Target, a copper-binding protein from an Acidobacteriota bacterium: MGPPGYPPPVMNQPYPATGIVVLINRQEGWIEINHDEIKGLMPAMQMEFWVKDKALLDNAKAGDRVDFTIIETPKGEYLTELRRATSNSPSP

Starting binder, a 126-residue nanobody: QVQLVESGGGLVQPGGSLRLSCAASGSIFSIKSNGWYRQAPGKQRELVAHINSNDSEYYADSVKGRFTISRDNAKNTVYLQMNSLKPEDTAVYYCNERRSGPYGSGYGGGDYKTSWGQGTQVTVSS

The site comprised target strands carrying aromatic (W30, W50, Y78), aliphatic (L23, M45, M47) and acidic (E32, E48, E72, E77) side chains, together with loops that included P3, P4, K52 and K75. The nanobody met it mainly through CDR2 and CDR3, with additional contacts from CDR1 and the framework. All structures and binding outcomes described here were computed; none was measured. Residues were numbered sequentially along each chain, without an antibody numbering scheme. Each variant was built on and compared with the best design so far, termed the template.

The grip of the S53F/S100I/G109S variant on the target was predicted to be tighter than that of the starting binder. In CDR2, S53 had hydrogen bonded to target E48, whereas F53 lay against W30, E48 and W50. In CDR3, I100 exchanged the serine's hydrogen bond to target W50 for packing against E48 and W50, while position 109 remained peripheral. Binder S33 and H50 gained hydrogen bonds to target E48. Covering the tryptophans with nonpolar side chains plausibly helped, although no replacement was isolated. This variant became the template.

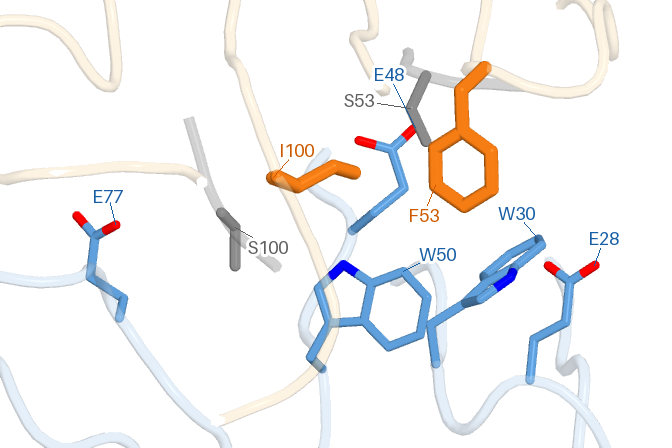
S53F and S100I near target W30, E48 and W50, with old side chains in gray, new ones in orange and target residues in blue. Dashes in these pictures mark polar contacts in a single prediction; some don't hold up in repeat predictions, and the text doesn't count them.

In the G106L/G108Y/S109R variant, the predicted bond with the target was much weaker than in the template. No reliable pose emerged. These CDR3 positions had bordered the target's P74–G76 loop, with G108 making a backbone hydrogen bond to G76. Bulky side chains may have crowded this close approach, and arginine may have been unwelcome near target K75. The template was retained.

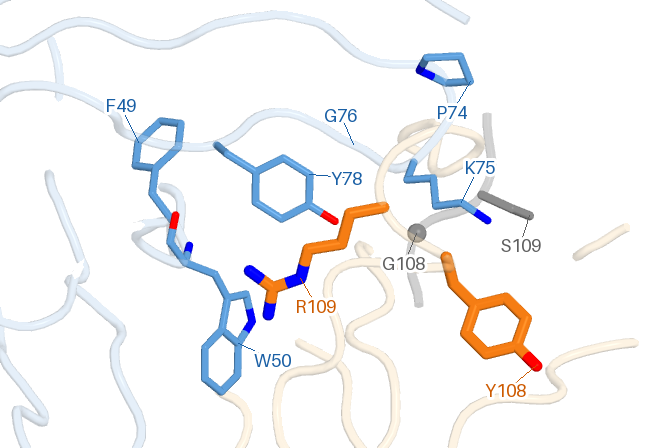
S109R and G108Y, overlaid on the template's pose, near target P74, K75 and G76.

With G106D and K113Y in the binder, predicted affinity for the target rose sharply. In CDR3, G106 had only grazed target K75, but D106 formed a salt bridge with it. Y113 gave up the lysine's salt bridge to target E72, instead hydrogen bonding to E72 and E77 and resting against K75, G76 and E77. The pose shifted as well. Charge pairing and broader coverage of the loop may both have contributed, and both replacements were carried forward.

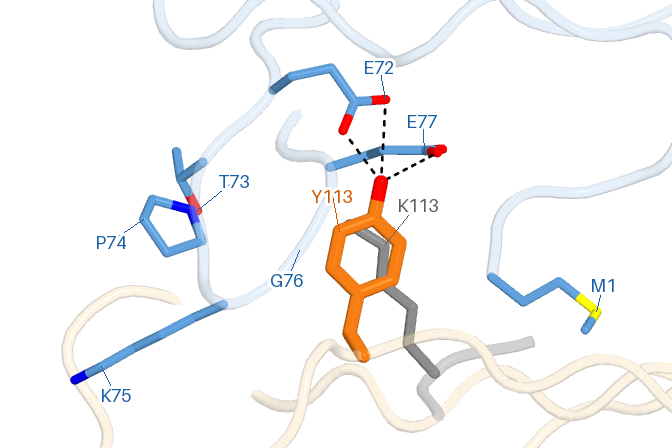
K113Y beside target residues E72 to E77.

S56Y with Y113N appeared to leave predicted affinity about where it was. In CDR2, position 56 traded a hydrogen bond to target E32 for contact with L23, while the shorter N113 only brushed K75, G76 and E77. The binder shifted, bringing its Y37, L47 and H50 into contact with target Q46. These gains may have offset the losses, suggesting that Y113 was not indispensable in every setting. The template was unchanged.

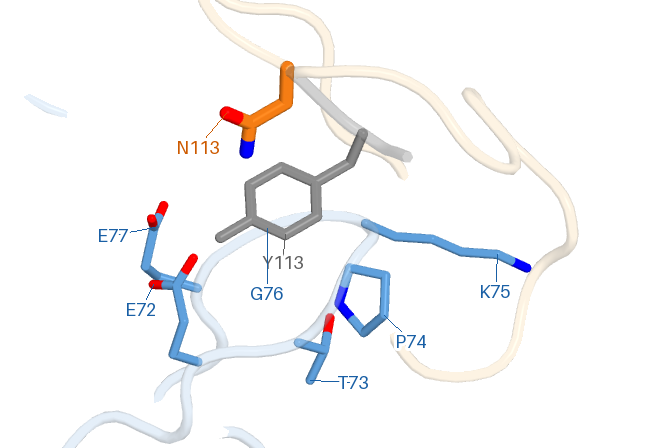
Y113N beside target E72, K75, G76 and E77.

Relative to the template, S33T/P102G/Y113E made the predicted interaction much weaker. The binder could not be placed with confidence. Previously, S33 in CDR1 had hydrogen bonded to target E48, and P102 in CDR3 had rested on W50. Glutamate at 113 would have faced the acidic target E72 and E77, and glycine at 102 may have loosened the loop. The replacements were discarded.

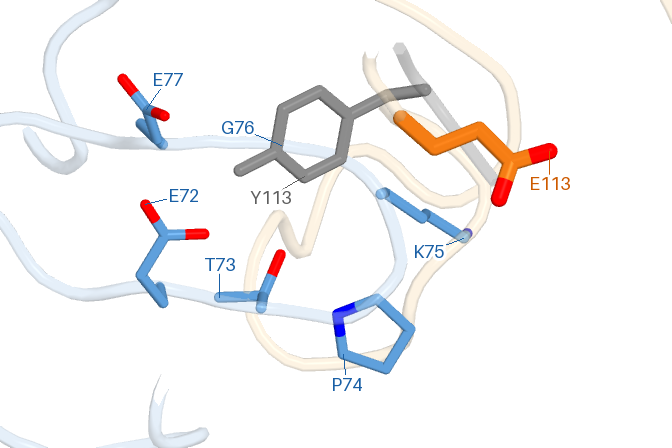
Y113E, overlaid on the template's pose, near target E72 and E77.

The modelled grip of the R98G/Y103L variant was far looser than the template's, and its pose was uncertain. In CDR3, R98 had paired with target E77 and touched M47, while Y103 had lain against K52 and Y78. Removing a charge and an aromatic ring together probably cost support at separate parts of the site. Neither replacement was kept.

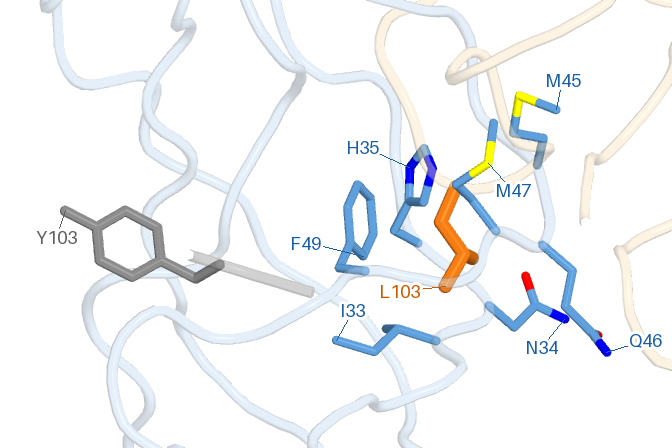
Y103L, overlaid on the template's pose, with target M45, Q46, M47 and F49.

In the F53S/R98K/G101R variant, the computed bond with the target was much weaker than in the template. No dependable binding geometry was found. Serine removed the ring that had covered target W30 and W50, and lysine kept the charge at 98 with a shorter reach. Arginine added bulk at CDR3 position 101, whose backbone had hydrogen bonded to target Y78. Any of these could have been responsible, and the template stood.

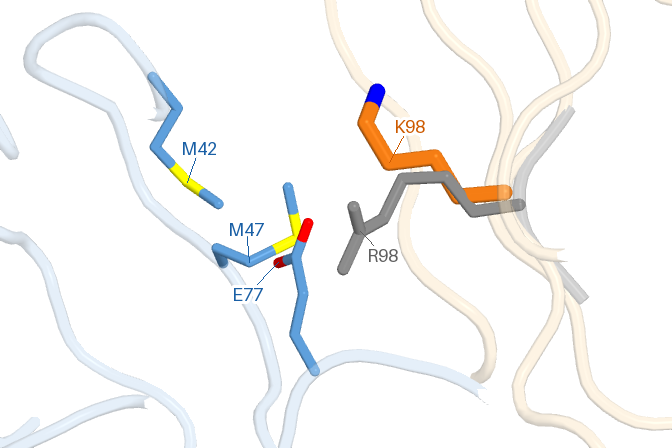
R98K, overlaid on the template's pose, near target M42, M47 and E77.

When the binder carried N54R alone, its predicted affinity rose. In CDR2, N54 had touched target W30 and hydrogen bonded to E32. R54 formed a salt bridge with E32, lay along both L23 and W30, and made a backbone hydrogen bond to E48. Arginine's long chain and charged tip seemed well matched to a nonpolar patch bordered by an acid. This variant became the template.

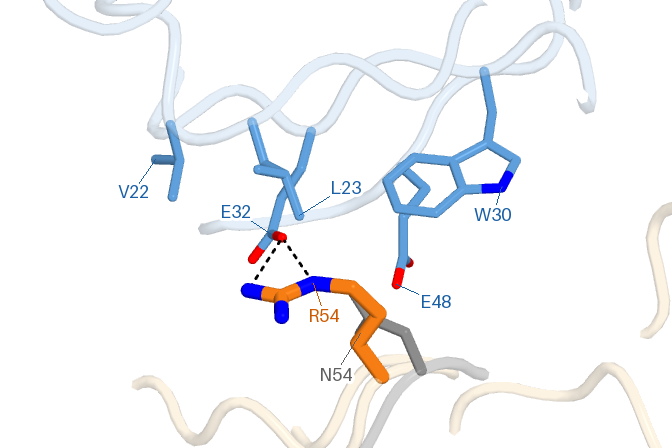
N54R among target L23, W30, E32 and E48.

The combination R54K/G101L/S109G appeared to leave predicted affinity far lower. Its placement on the target was unresolved. Lysine preserved the charge near target E32 but lacked arginine's flat guanidinium group, leucine added bulk where G101 had bonded to Y78, and S109 had only skimmed K75. With the glycine replaced too, the result did not show whether lysine could serve at 54. The variant was set aside.

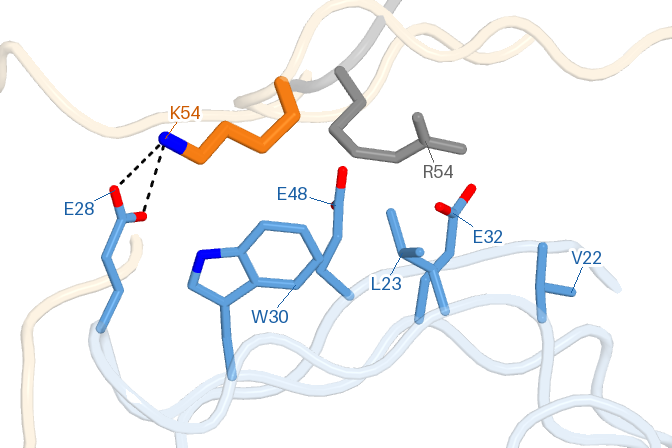
R54K near target L23, W30 and E32.

Relative to the template, I100V made the modelled interaction weaker. In CDR3, I100 had fitted against target W50, G76 and Y78 and made a backbone hydrogen bond to W50. Valine kept only the packing against W50. Although just one carbon smaller, it apparently could not span this space, and isoleucine was retained.

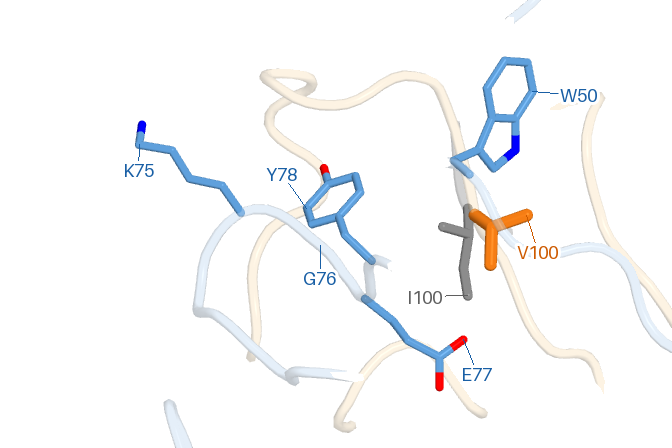
I100V near target W50, G76 and Y78.

The I31A/R54D variant's predicted grip was much looser than the template's. No trustworthy pose was obtained. Alanine shortened the CDR1 side chain that had touched target W50, and aspartate reversed the charge that had paired with E32. Repulsion from E32 and reduced cover of the tryptophans were plausible causes. Neither replacement was adopted.

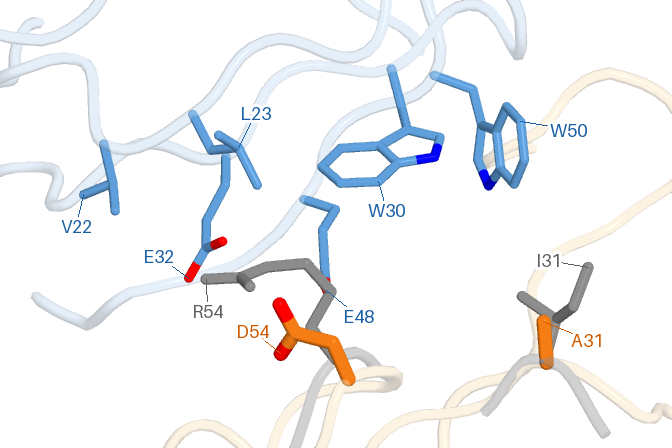
R54D and I31A, overlaid on the template's pose, near target W30, E32, E48 and W50.

In the R54I/P102L variant, the predicted bond with the target was weaker than in the template. I54 still touched target W30 but lost L23, the E32 salt bridge and the backbone bond to E48. L102 made no persistent contact where proline had met W50. The pose shifted, and binder I31 also left W50. Nonpolar character alone seemed insufficient to replace this pair, so the template was kept.

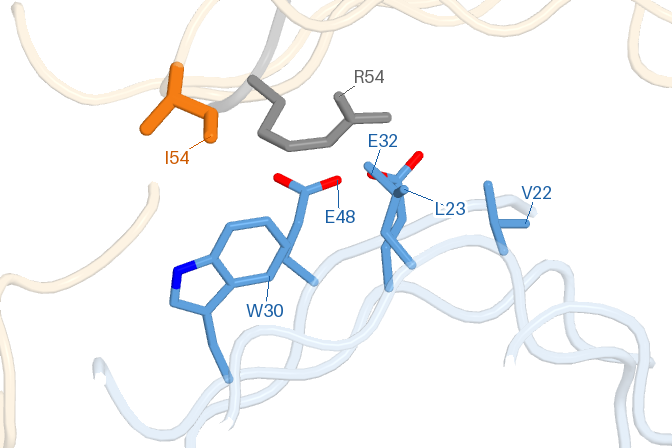
R54I near target L23, W30 and E32.

With G101F in the binder, predicted affinity fell steeply. The backbone hydrogen bond to target Y78 survived, but binder F53 lost contact with target W50, and binder I100 with G76 and Y78. The added ring seemed to disturb its neighbors' packing, perhaps because the loop needed glycine's small size or backbone freedom. Glycine was retained.

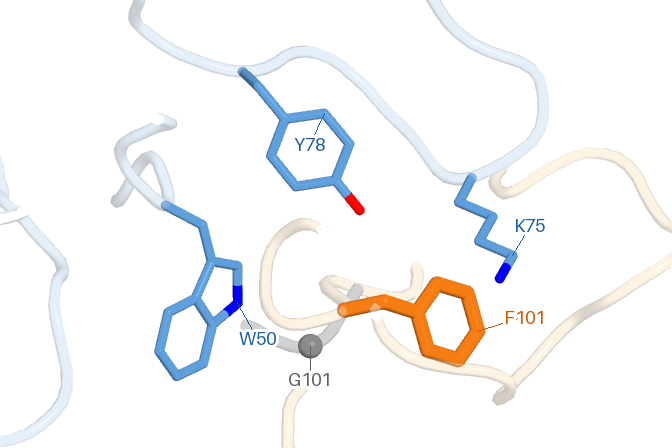
G101F near target W50, K75 and Y78.

N52L/Y103W/Y113T appeared to leave computed affinity much lower. In CDR2, L52 touched target E32 and Q46 to E48 but could not make the asparagine's hydrogen bond to E32. W103 preserved the contacts with K52 and Y78, whereas T113 lost the bonds to E72 and E77 and touched only G76. Leaving these target acids with fewer polar partners may explain the decline. The template was unchanged.

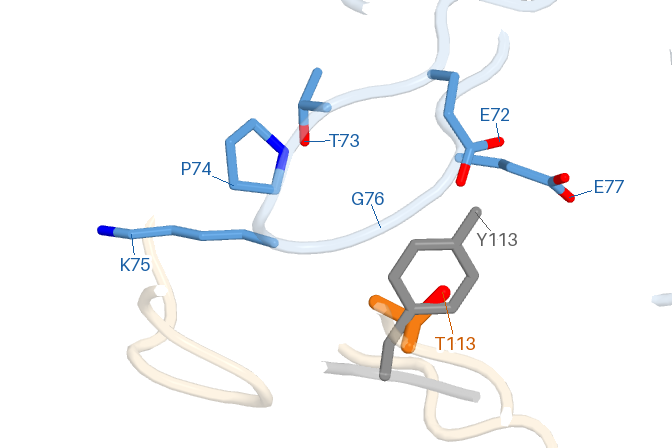
Y113T beside target E72, G76 and E77.

Relative to the template, Y103L by itself made the predicted interaction weaker. Leucine still reached target Y78 but no longer K52, and binder I100 lost its backbone bond to W50 and its contacts with G76 and Y78. The broader tyrosine ring probably helped seat this part of CDR3, and it was kept.

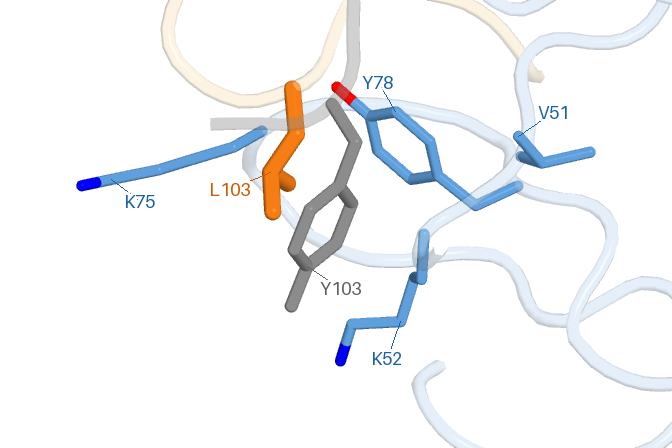
Y103L near target K52 and Y78.

The R98L variant's expected grip was looser than the template's. Leucine touched target M47 but forfeited the salt bridge with E77. Binder Y113 also lost its hydrogen bond to target E72, and binder I100 withdrew from G76 and Y78. The nonpolar contact apparently did not compensate for the charge pair, so arginine stayed.

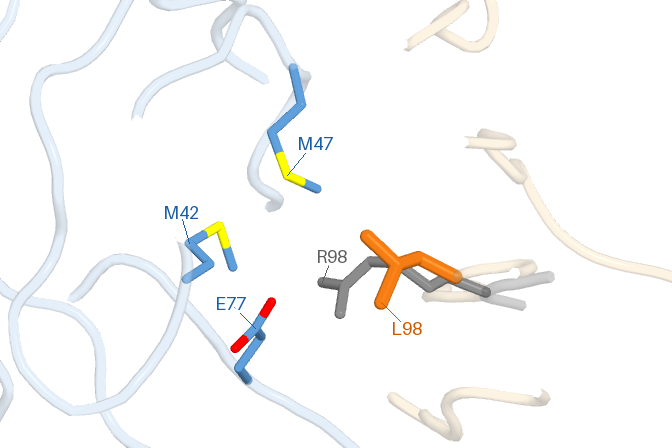
R98L near target M42, M47 and E77.

In the R54F/G101L variant, the modelled bond with the target was far weaker than in the template. F54 lay against target W30 and E48 but gave up L23 and the E32 salt bridge. L101 made backbone hydrogen bonds to W50 and Y78, yet binder F53 lost its packing against W30, E48 and W50. Either replacement could have dislodged F53, and neither was carried forward.

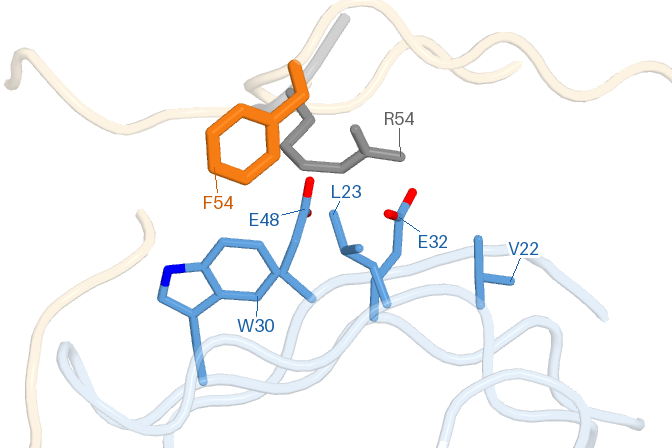
R54F near target L23, W30, E32 and E48.

The best design overall was the template established by N54R, which also carried S53F, S100I, G106D, G109S and K113Y. It was predicted to bind much more strongly than the starting nanobody, and its interface was modelled with confidence.

Final binder: QVQLVESGGGLVQPGGSLRLSCAASGSIFSIKSNGWYRQAPGKQRELVAHINFRDSEYYADSVKGRFTISRDNAKNTVYLQMNSLKPEDTAVYYCNERRIGPYGSDYGSGDYYTSWGQGTQVTVSS

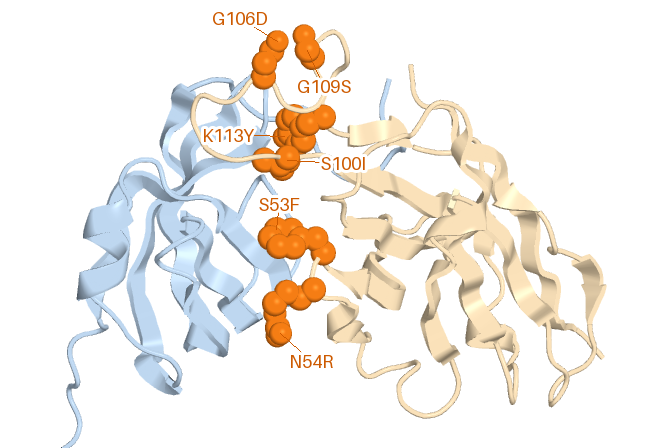
The whole final complex, with the target in pale blue, the binder in pale orange and side chains that differ from the start as orange spheres.

The predictions favored close nonpolar cover of the target's aromatic residues. Binder F53 spanned target W30 and W50, with binder I31 and P102 also meeting W50. Isoleucine was preferred to valine at 100, among target W50, G76 and Y78, and tyrosine to leucine at 103, against K52 and Y78. Around this core, they favored complementary polar groups: arginine at 54 for target E32 and at 98 for E77, each supported by a single replacement. Aspartate at 106 for target K75 and tyrosine at 113 for E72 and E77 were favored as a pair, although asparagine at 113 was tolerated alongside S56Y.

The clearest change to avoid was a side chain at 101, since every variant that replaced this glycine was predicted to bind much more weakly. The predictions also disfavored shrinking 100 or 103 and removing the charge at 98. On the less certain evidence of combined replacements, they argued against acids at 54 or 113, nonpolar residues at 52 or 54, and bulky side chains at 106, 108 and 109 beside the target's K75 loop.